# Designing a minibinder against an Acinetobacter DUF4477 protein

How can one small protein satisfy a surface that mixes backbone hydrogen-bonding groups, charges and hydrophobic side chains? Our target, a DUF4477 domain-containing protein from Acinetobacter, presents all three: a strand rich in lysine and arginine lies beside nonpolar patches on a helix and nearby loops. Every structure and binding effect described here is computed, not measured.

Target sequence: MTFSKKDVTRAGEALINDSLLDDHQLLERTMQILTYWRDSHIQPLNEAHNLLNRFIYRIDKKAFTAKRLKRFESIKKKLKRFDGMQLKNMQDIGGEVVPLV

Starting minibinder, 92 residues: QSEADLRALALAYRSMSPDERAEFYARNLPAFNADDDEVEITRAGHSFRLEPGMRLGVRPVDPNDPNRLIIEIIDADGRVIERQIIDLSKLQ

This is the structural model for those sequences.
Amino acid sequence: MTFSKKDVTRAGEALINDSLLDDHQLLERTMQILTYWRDSHIQPLNEAHNLLNRFIYRIDKKAFTAKRLKRFESIKKKLKRFDGMQLKNMQDIGGEVVPLV
Amino acid sequence: QSEADLRALALAYRSMSPDERAEFYARNLPAFNADDDEVEITRAGHSFRLEPGMRLGVRPVDPNDPNRLIIEIIDADGRVIERQIIDLSKLQ
């Protein structure tokens, strides 16, 4: 099931609305859209991670790489903390890091 | 992040001196902690996930030697469960 960017924006707004838990259908839809949006970052993140590992391994076999995916509660906290932030524009849901350790 | 961007990063990393790699690390491996993110670490084909409460700690062996770093995986109780020393001057 896929959702539009407008759906994602509305889900982000619903997620931080204090009355969300009183509306079971809205809560269910909101969690579906949030799960969809977060999960849409998993496959691109895994592809980037694998490619980075292949390149770094040829240069330095002991270098670490890290990938990260922001937890649901952290997404909610960030949306609450930053007035006007929209879920579809949150750029740090997933990321790659090369720890030069 | 596109495939082209990651390829360029890997090539740039290959060309870095040990000091440049240390500076890149300082800019790009900030405080990782598992409470805010699902974090997976990969080294030489081995991967593991940090559990909630765990973190990745990085510090110099000696403040006057920026090329030798201690890498620690720290559990929720503050115990070091994995430690290694990396000598950045030996990286290619």

Initially, the binder's first strand pairs with the target's strand at T65, K67 and L69. Its first helix rests against target F55 and I59, and its second against target V97, P99 and L100. We compare each variant with the parent, meaning the best design so far.

## 1. Positions 35, 41, 52 and 92

Editing D to Q at position 35, I to H at 41, P to W at 52 and Q to V at 92 probably impairs binding. In the parent, strand residue I41 lies against target F64, while the other three sit in loops and make little or no contact. The variant has no reliable modelled pose, so the cause remains open. We keep the starting design.

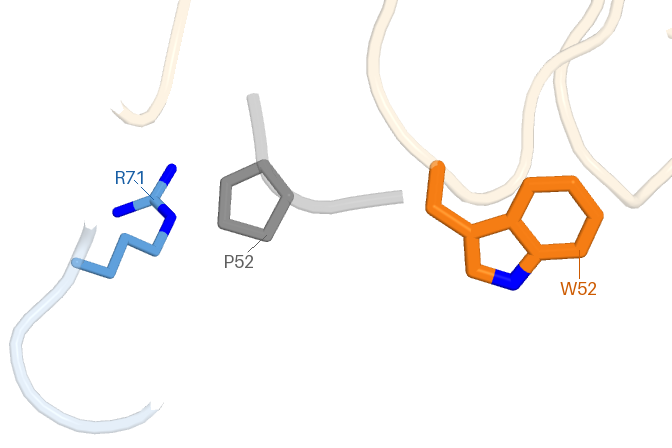
P to W at position 52, overlaid on the parent's pose, with the old side chain gray, the new one orange and target R71 blue. Dashes in these pictures mark polar contacts in a single prediction; the text counts only contacts that most of the models share.

## 2. Position 25

Here Y to W at position 25 lowers predicted binding. The tyrosine, on the second helix, touches target P99 and L100. The larger indole may fit poorly in this parent, but the variant cannot be placed with enough certainty to tell. The edit is dropped.

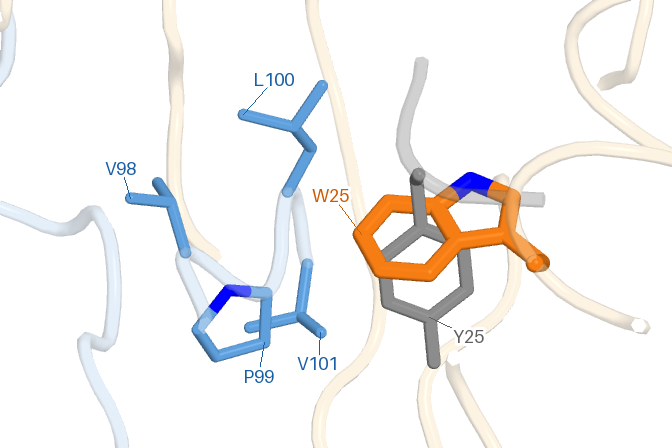
Y to W at position 25, overlaid on the parent's pose beside target V98, P99, L100 and V101.

## 3. Positions 14, 42, 43 and 91

The mutant with R to L at position 14, T to N at 42, R to V at 43 and L to A at 91 should bind less avidly than the parent. Beforehand, R14 touches target I59, T42 hydrogen-bonds to target H49 and T65, R43 meets target K62 and F64, and L91 is peripheral. No dependable pose emerges, so disturbed strand pairing is only a guess. The parent stays.

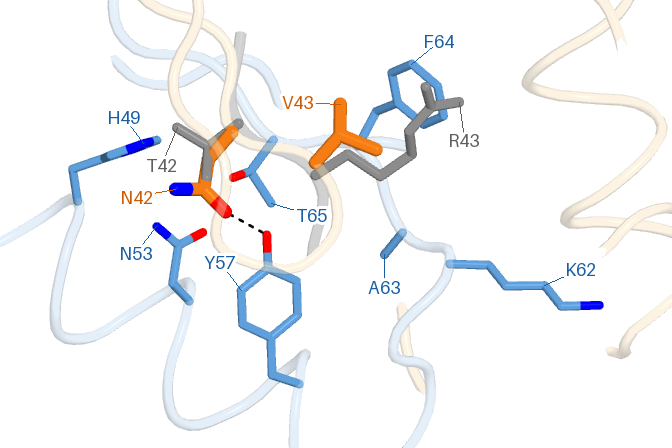
T to N at position 42 and R to V at 43, near target H49, K62, F64 and T65.

## 4. Positions 37 and 86

For D to Y at position 37 with I to F at 86, the predicted effect on binding is favorable. On the first strand, Y37 gives up aspartate's salt bridge to target R68, but lies along target R68, L69 and K70 and hydrogen-bonds to target R68, K70 and D92. On the fifth strand, position 86 exchanges target V101 for target D60, A63 and P99. Either ring may help by burying more surface, and both are carried forward.

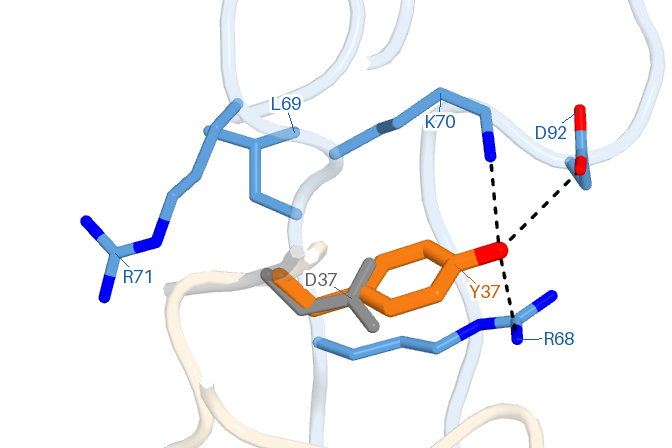
D to Y at position 37, with target R68, L69, K70, R71 and D92.

## 5. Position 25 in the new parent

With Y to W at position 25, the binder's predicted hold on the target is about unchanged. In this parent, Y25 hydrogen-bonds to the backbone of target P99. Tryptophan trades that bond for packing against target L100, apparently an even exchange, and we keep tyrosine. Compare variant 2: an edit's effect depends on its background.

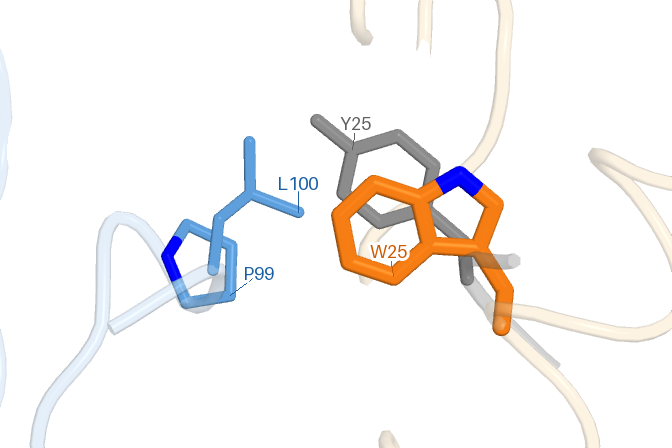
Y to W at position 25, beside target P99 and L100.

## 6. Position 37

Editing Y to E at position 37 probably weakens binding. Glutamate forms salt bridges with target R68 and K70, but loses tyrosine's contacts with target L69 and D92. Nearby, binder A31 and D36 also lose hydrogen bonds. Exposed salt bridges compete with water, which may explain why matching the charge does not make up for the ring. Y37 stays.

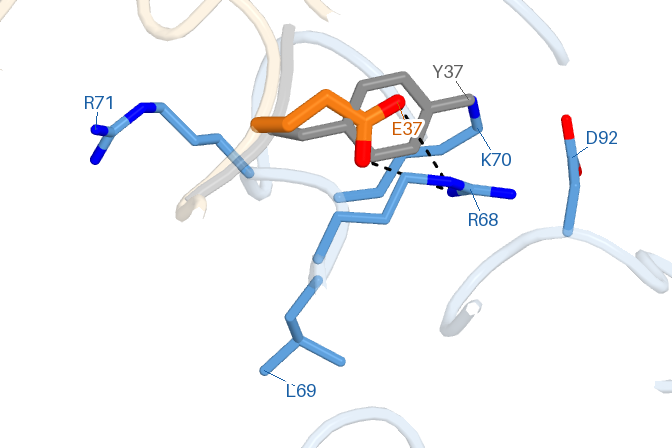
Y to E at position 37, with target R68, L69, K70 and D92.

## 7. Position 41

Here I to V at position 41 raises predicted binding. Shorter by one carbon, this first-strand side chain releases target A66 but still touches target F64. Meanwhile, binder E82 reaches target F64 and binder Q84 reaches target A63. The smaller residue plausibly lets the sheet settle closer. V41 joins the parent.

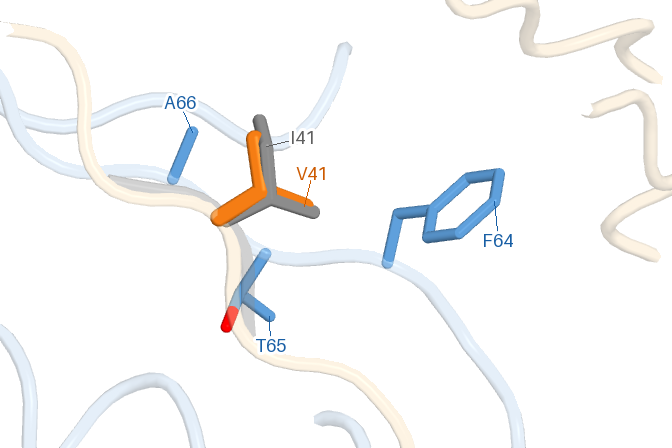
I to V at position 41, beside target F64, T65 and A66.

## 8. Positions 1, 6, 37 and 40

The mutant with Q to E at position 1, L to I at 6, Y to H at 37 and E to K at 40 should bind far less avidly than the parent. It yields no trustworthy pose and is discarded. The parent's E40 forms a salt bridge with target K67, so lysine could introduce repulsion. However, the contacts of L6 with the target helix and Y37 with the target strand are also at stake.

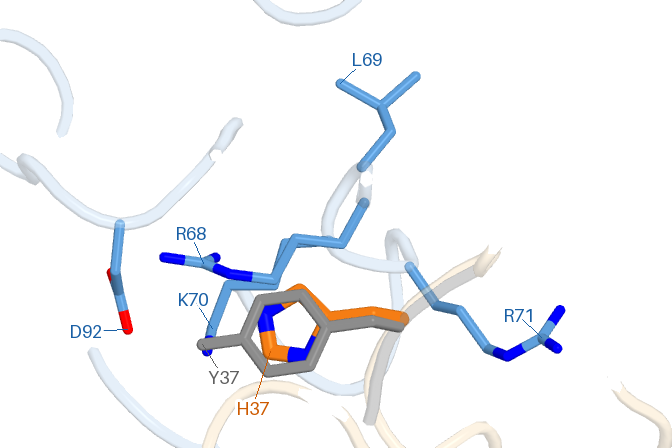
Y to H at position 37, with target R68, K70 and D92.

## 9. Positions 24 and 43

For F to Y at position 24 with R to N at 43, the computed effect on binding is unfavorable. Either ring at 24 touches target P99. N43 hydrogen-bonds to the backbone of target K62 and A63, but lacks arginine's packing against that lysine. The whole binder shifts, and its I73 leaves target F64, so the cost may be spread across the interface. Neither edit is kept.

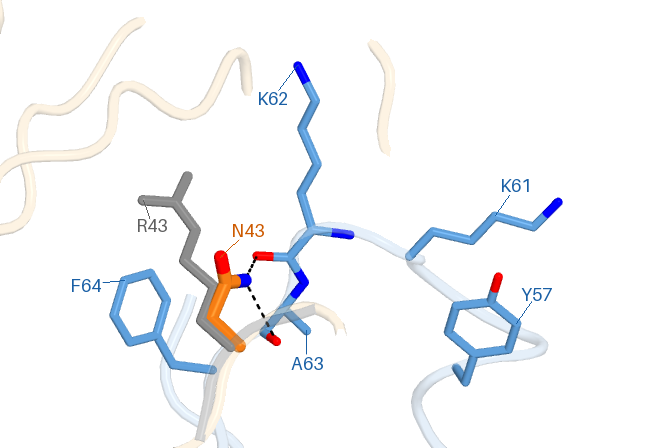
R to N at position 43, near target K62, A63 and F64.

## 10. Positions 34, 69, 73 and 82

With A to Y at position 34, L to W at 69, I to K at 73 and E to W at 82, the binder's modelled hold is much weaker. Loop residue Y34 adds contacts with target R71. However, the pose moves, and on the fourth and fifth strands position 69 loses target P99 while 73 and 82 lose target F64. Losing this hydrophobic packing likely outweighs the gain, and the parent stands.

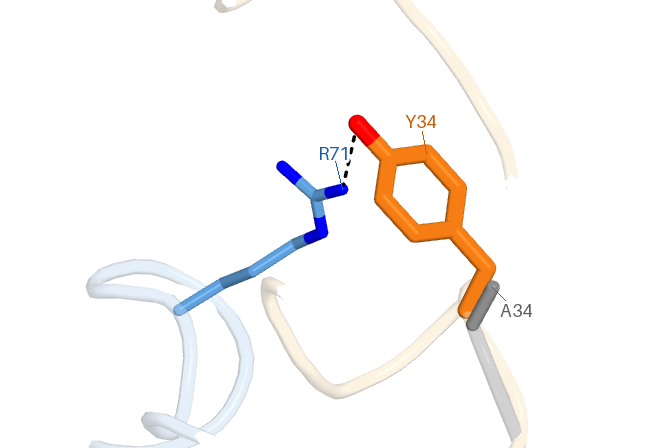
A to Y at position 34, beside target R71.

## 11. Positions 36, 37, 71 and 87

Editing D to E at position 36, Y to F at 37, I to Y at 71 and D to F at 87 probably makes little difference to binding. E36 preserves the backbone pairing with target R71, and F37 keeps the ring's packing without the hydroxyl's hydrogen bonds. Y71 adds bonds to the backbone of target V98, P99 and L100, while F87 finds no lasting partner. Gains may offset losses, and nothing is adopted.

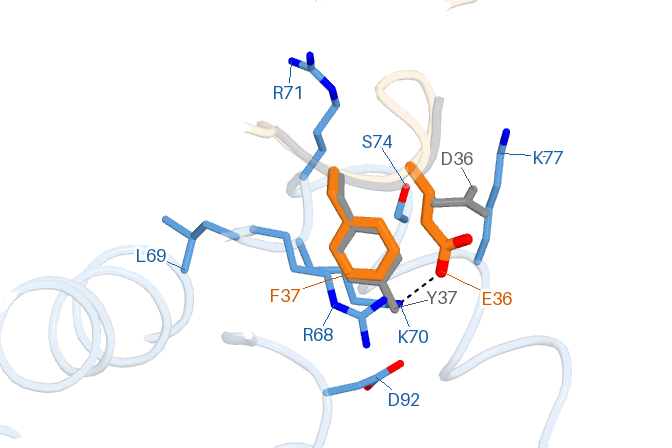
Y to F at position 37 and D to E at 36, near target R68, K70, R71 and S74.

## 12. Positions 6, 71, 82 and 84

Here L to Y at position 6, I to H at 71, E to L at 82 and Q to H at 84 together raise predicted binding. On the first helix, Y6 keeps target F55 and exchanges target L51 and L52 for I56, V98 and P99, while hydrogen-bonding to the backbone of target L100.

In the sheet, H71 adds a bond to the backbone of target P99, L82 offers target F64 a nonpolar neighbor, and H84 trades glutamine's bonds to the target backbone for one to target D60. Rings that both pack and hydrogen-bond seem suited to these loops, though no edit is isolated. All four enter the parent.

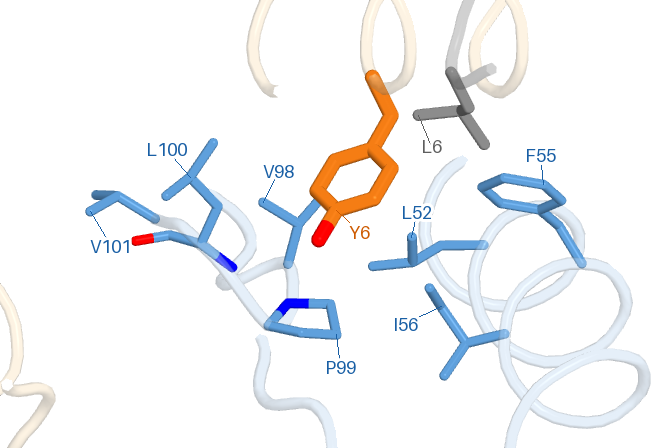
L to Y at position 6, among target F55, I56, V98, P99 and L100.

## 13. Positions 9, 24, 71 and 86

The mutant with L to E at position 9, F to Y at 24, H to T at 71 and F to I at 86 should bind about as well as the parent. T71 loses the hydrogen bond to target P99, and I86 no longer reaches target I56, I59 or A63. In possible compensation, Y24 bonds to the backbone of target L100 and V101. Position 9 moves its contact from target L100 to V101. We retain the parent.

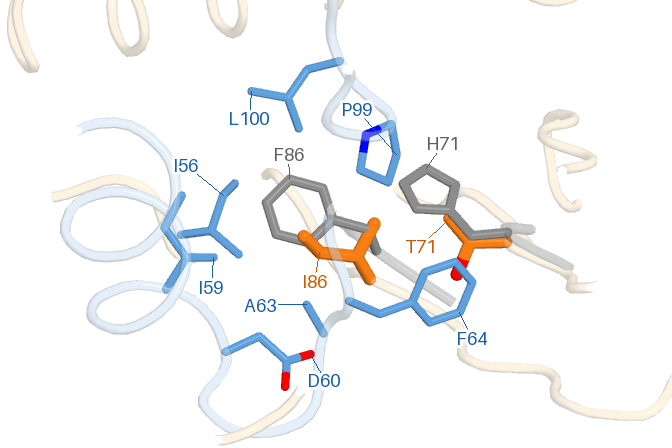
F to I at position 86 and H to T at 71, near target I56, I59, D60, F64 and P99.

## 14. Position 32

For F to Y at position 32, the predicted effect on binding is neutral. This loop residue rests against target R68 and V97 either way, and the added hydroxyl gains no partner. F32 stays.

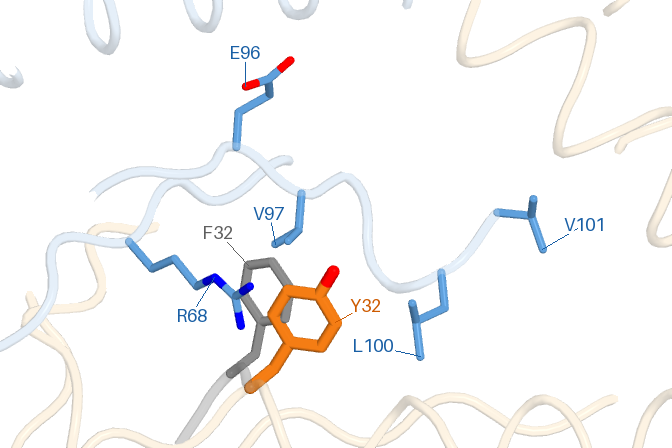
F to Y at position 32, beside target R68 and V97.

## 15. Positions 32, 37, 67 and 69

With F to Y at position 32, Y to W at 37, N to D at 67 and L to I at 69, the binder's expected hold is essentially unchanged. W37 preserves packing along target R68, L69 and K70 but loses tyrosine's side-chain hydrogen bonds. Y32 now bonds to the backbone of target V97, I69 touches target L100, and position 67 remains out of contact. The exchanges appear to balance, and none is kept.

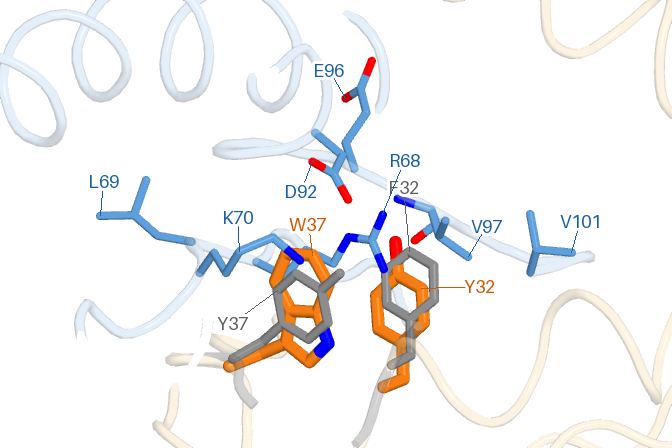
Y to W at position 37 and F to Y at 32, with target R68, K70, D92 and V97.

## 16. Positions 6, 7, 72 and 86

Editing Y to F at position 6, R to A at 7, E to I at 72 and F to R at 86 probably impairs binding severely. F6 loses contact with target V98, P99 and L100, A7 loses target F55, and position 72 stays marginal. R86 gains a salt bridge to target D60 but gives up target I56, I59, A63 and P99. Lost packing at several sites is the likely cause, and the variant is set aside.

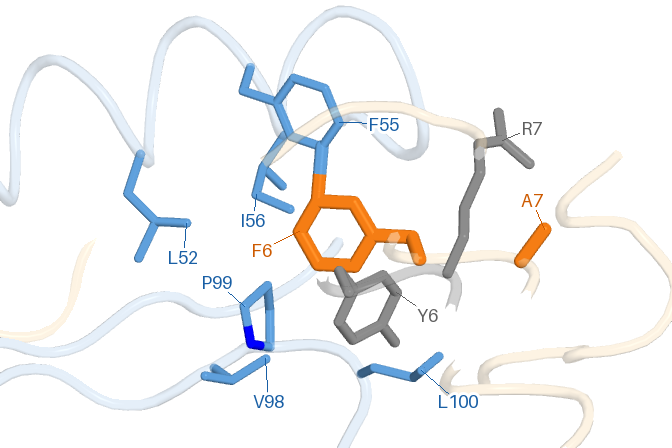
Y to F at position 6 and R to A at 7, with the parent overlaid on the new pose near target L52, F55 and L100.

## The final design

Variant 12 is the best overall and is predicted to bind far better than the start. It carries Y37 and F86 from variant 4, V41 from variant 7, and its own Y6, H71, L82 and H84.

Final sequence: QSEADYRALALAYRSMSPDERAEFYARNLPAFNADDYEVEVTRAGHSFRLEPGMRLGVRPVDPNDPNRLIHEIIDADGRVILRHIFDLSKLQ

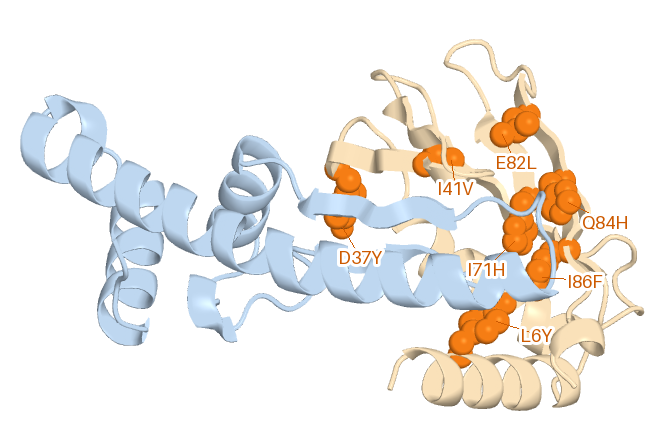
The final complex, with the target pale blue, the binder pale orange and side chains that differ from the start as orange spheres.

## What this target wants from a binder

The predictions favor a paired strand supported by broad packing. Binder positions 36, 38, 40 and 42 pair with the target backbone, and acidic E38 meets target R38. At position 37 they favor a large aromatic ring lying along target R68 and K70. Tyrosine outperforms glutamate, while phenylalanine and tryptophan are tolerated alongside other edits.

Around target F64, the favored design places a small valine at 41, nonpolar residues at 73 and 82, and histidines that pack and hydrogen-bond at 71 and 84. Binder Y6 and F86 span the gap between the target helix and the loop around target P99, although isoleucine at 86 is tolerated in one combination. Among these positions, only 41 is tested alone.

The predictions argue against trading packing for a salt bridge, most clearly at 37 and possibly at 86. More tentatively, since these edits come in groups, they discourage lysine at 40 or 73, tryptophan at 69 or 82, and shortening binder R43.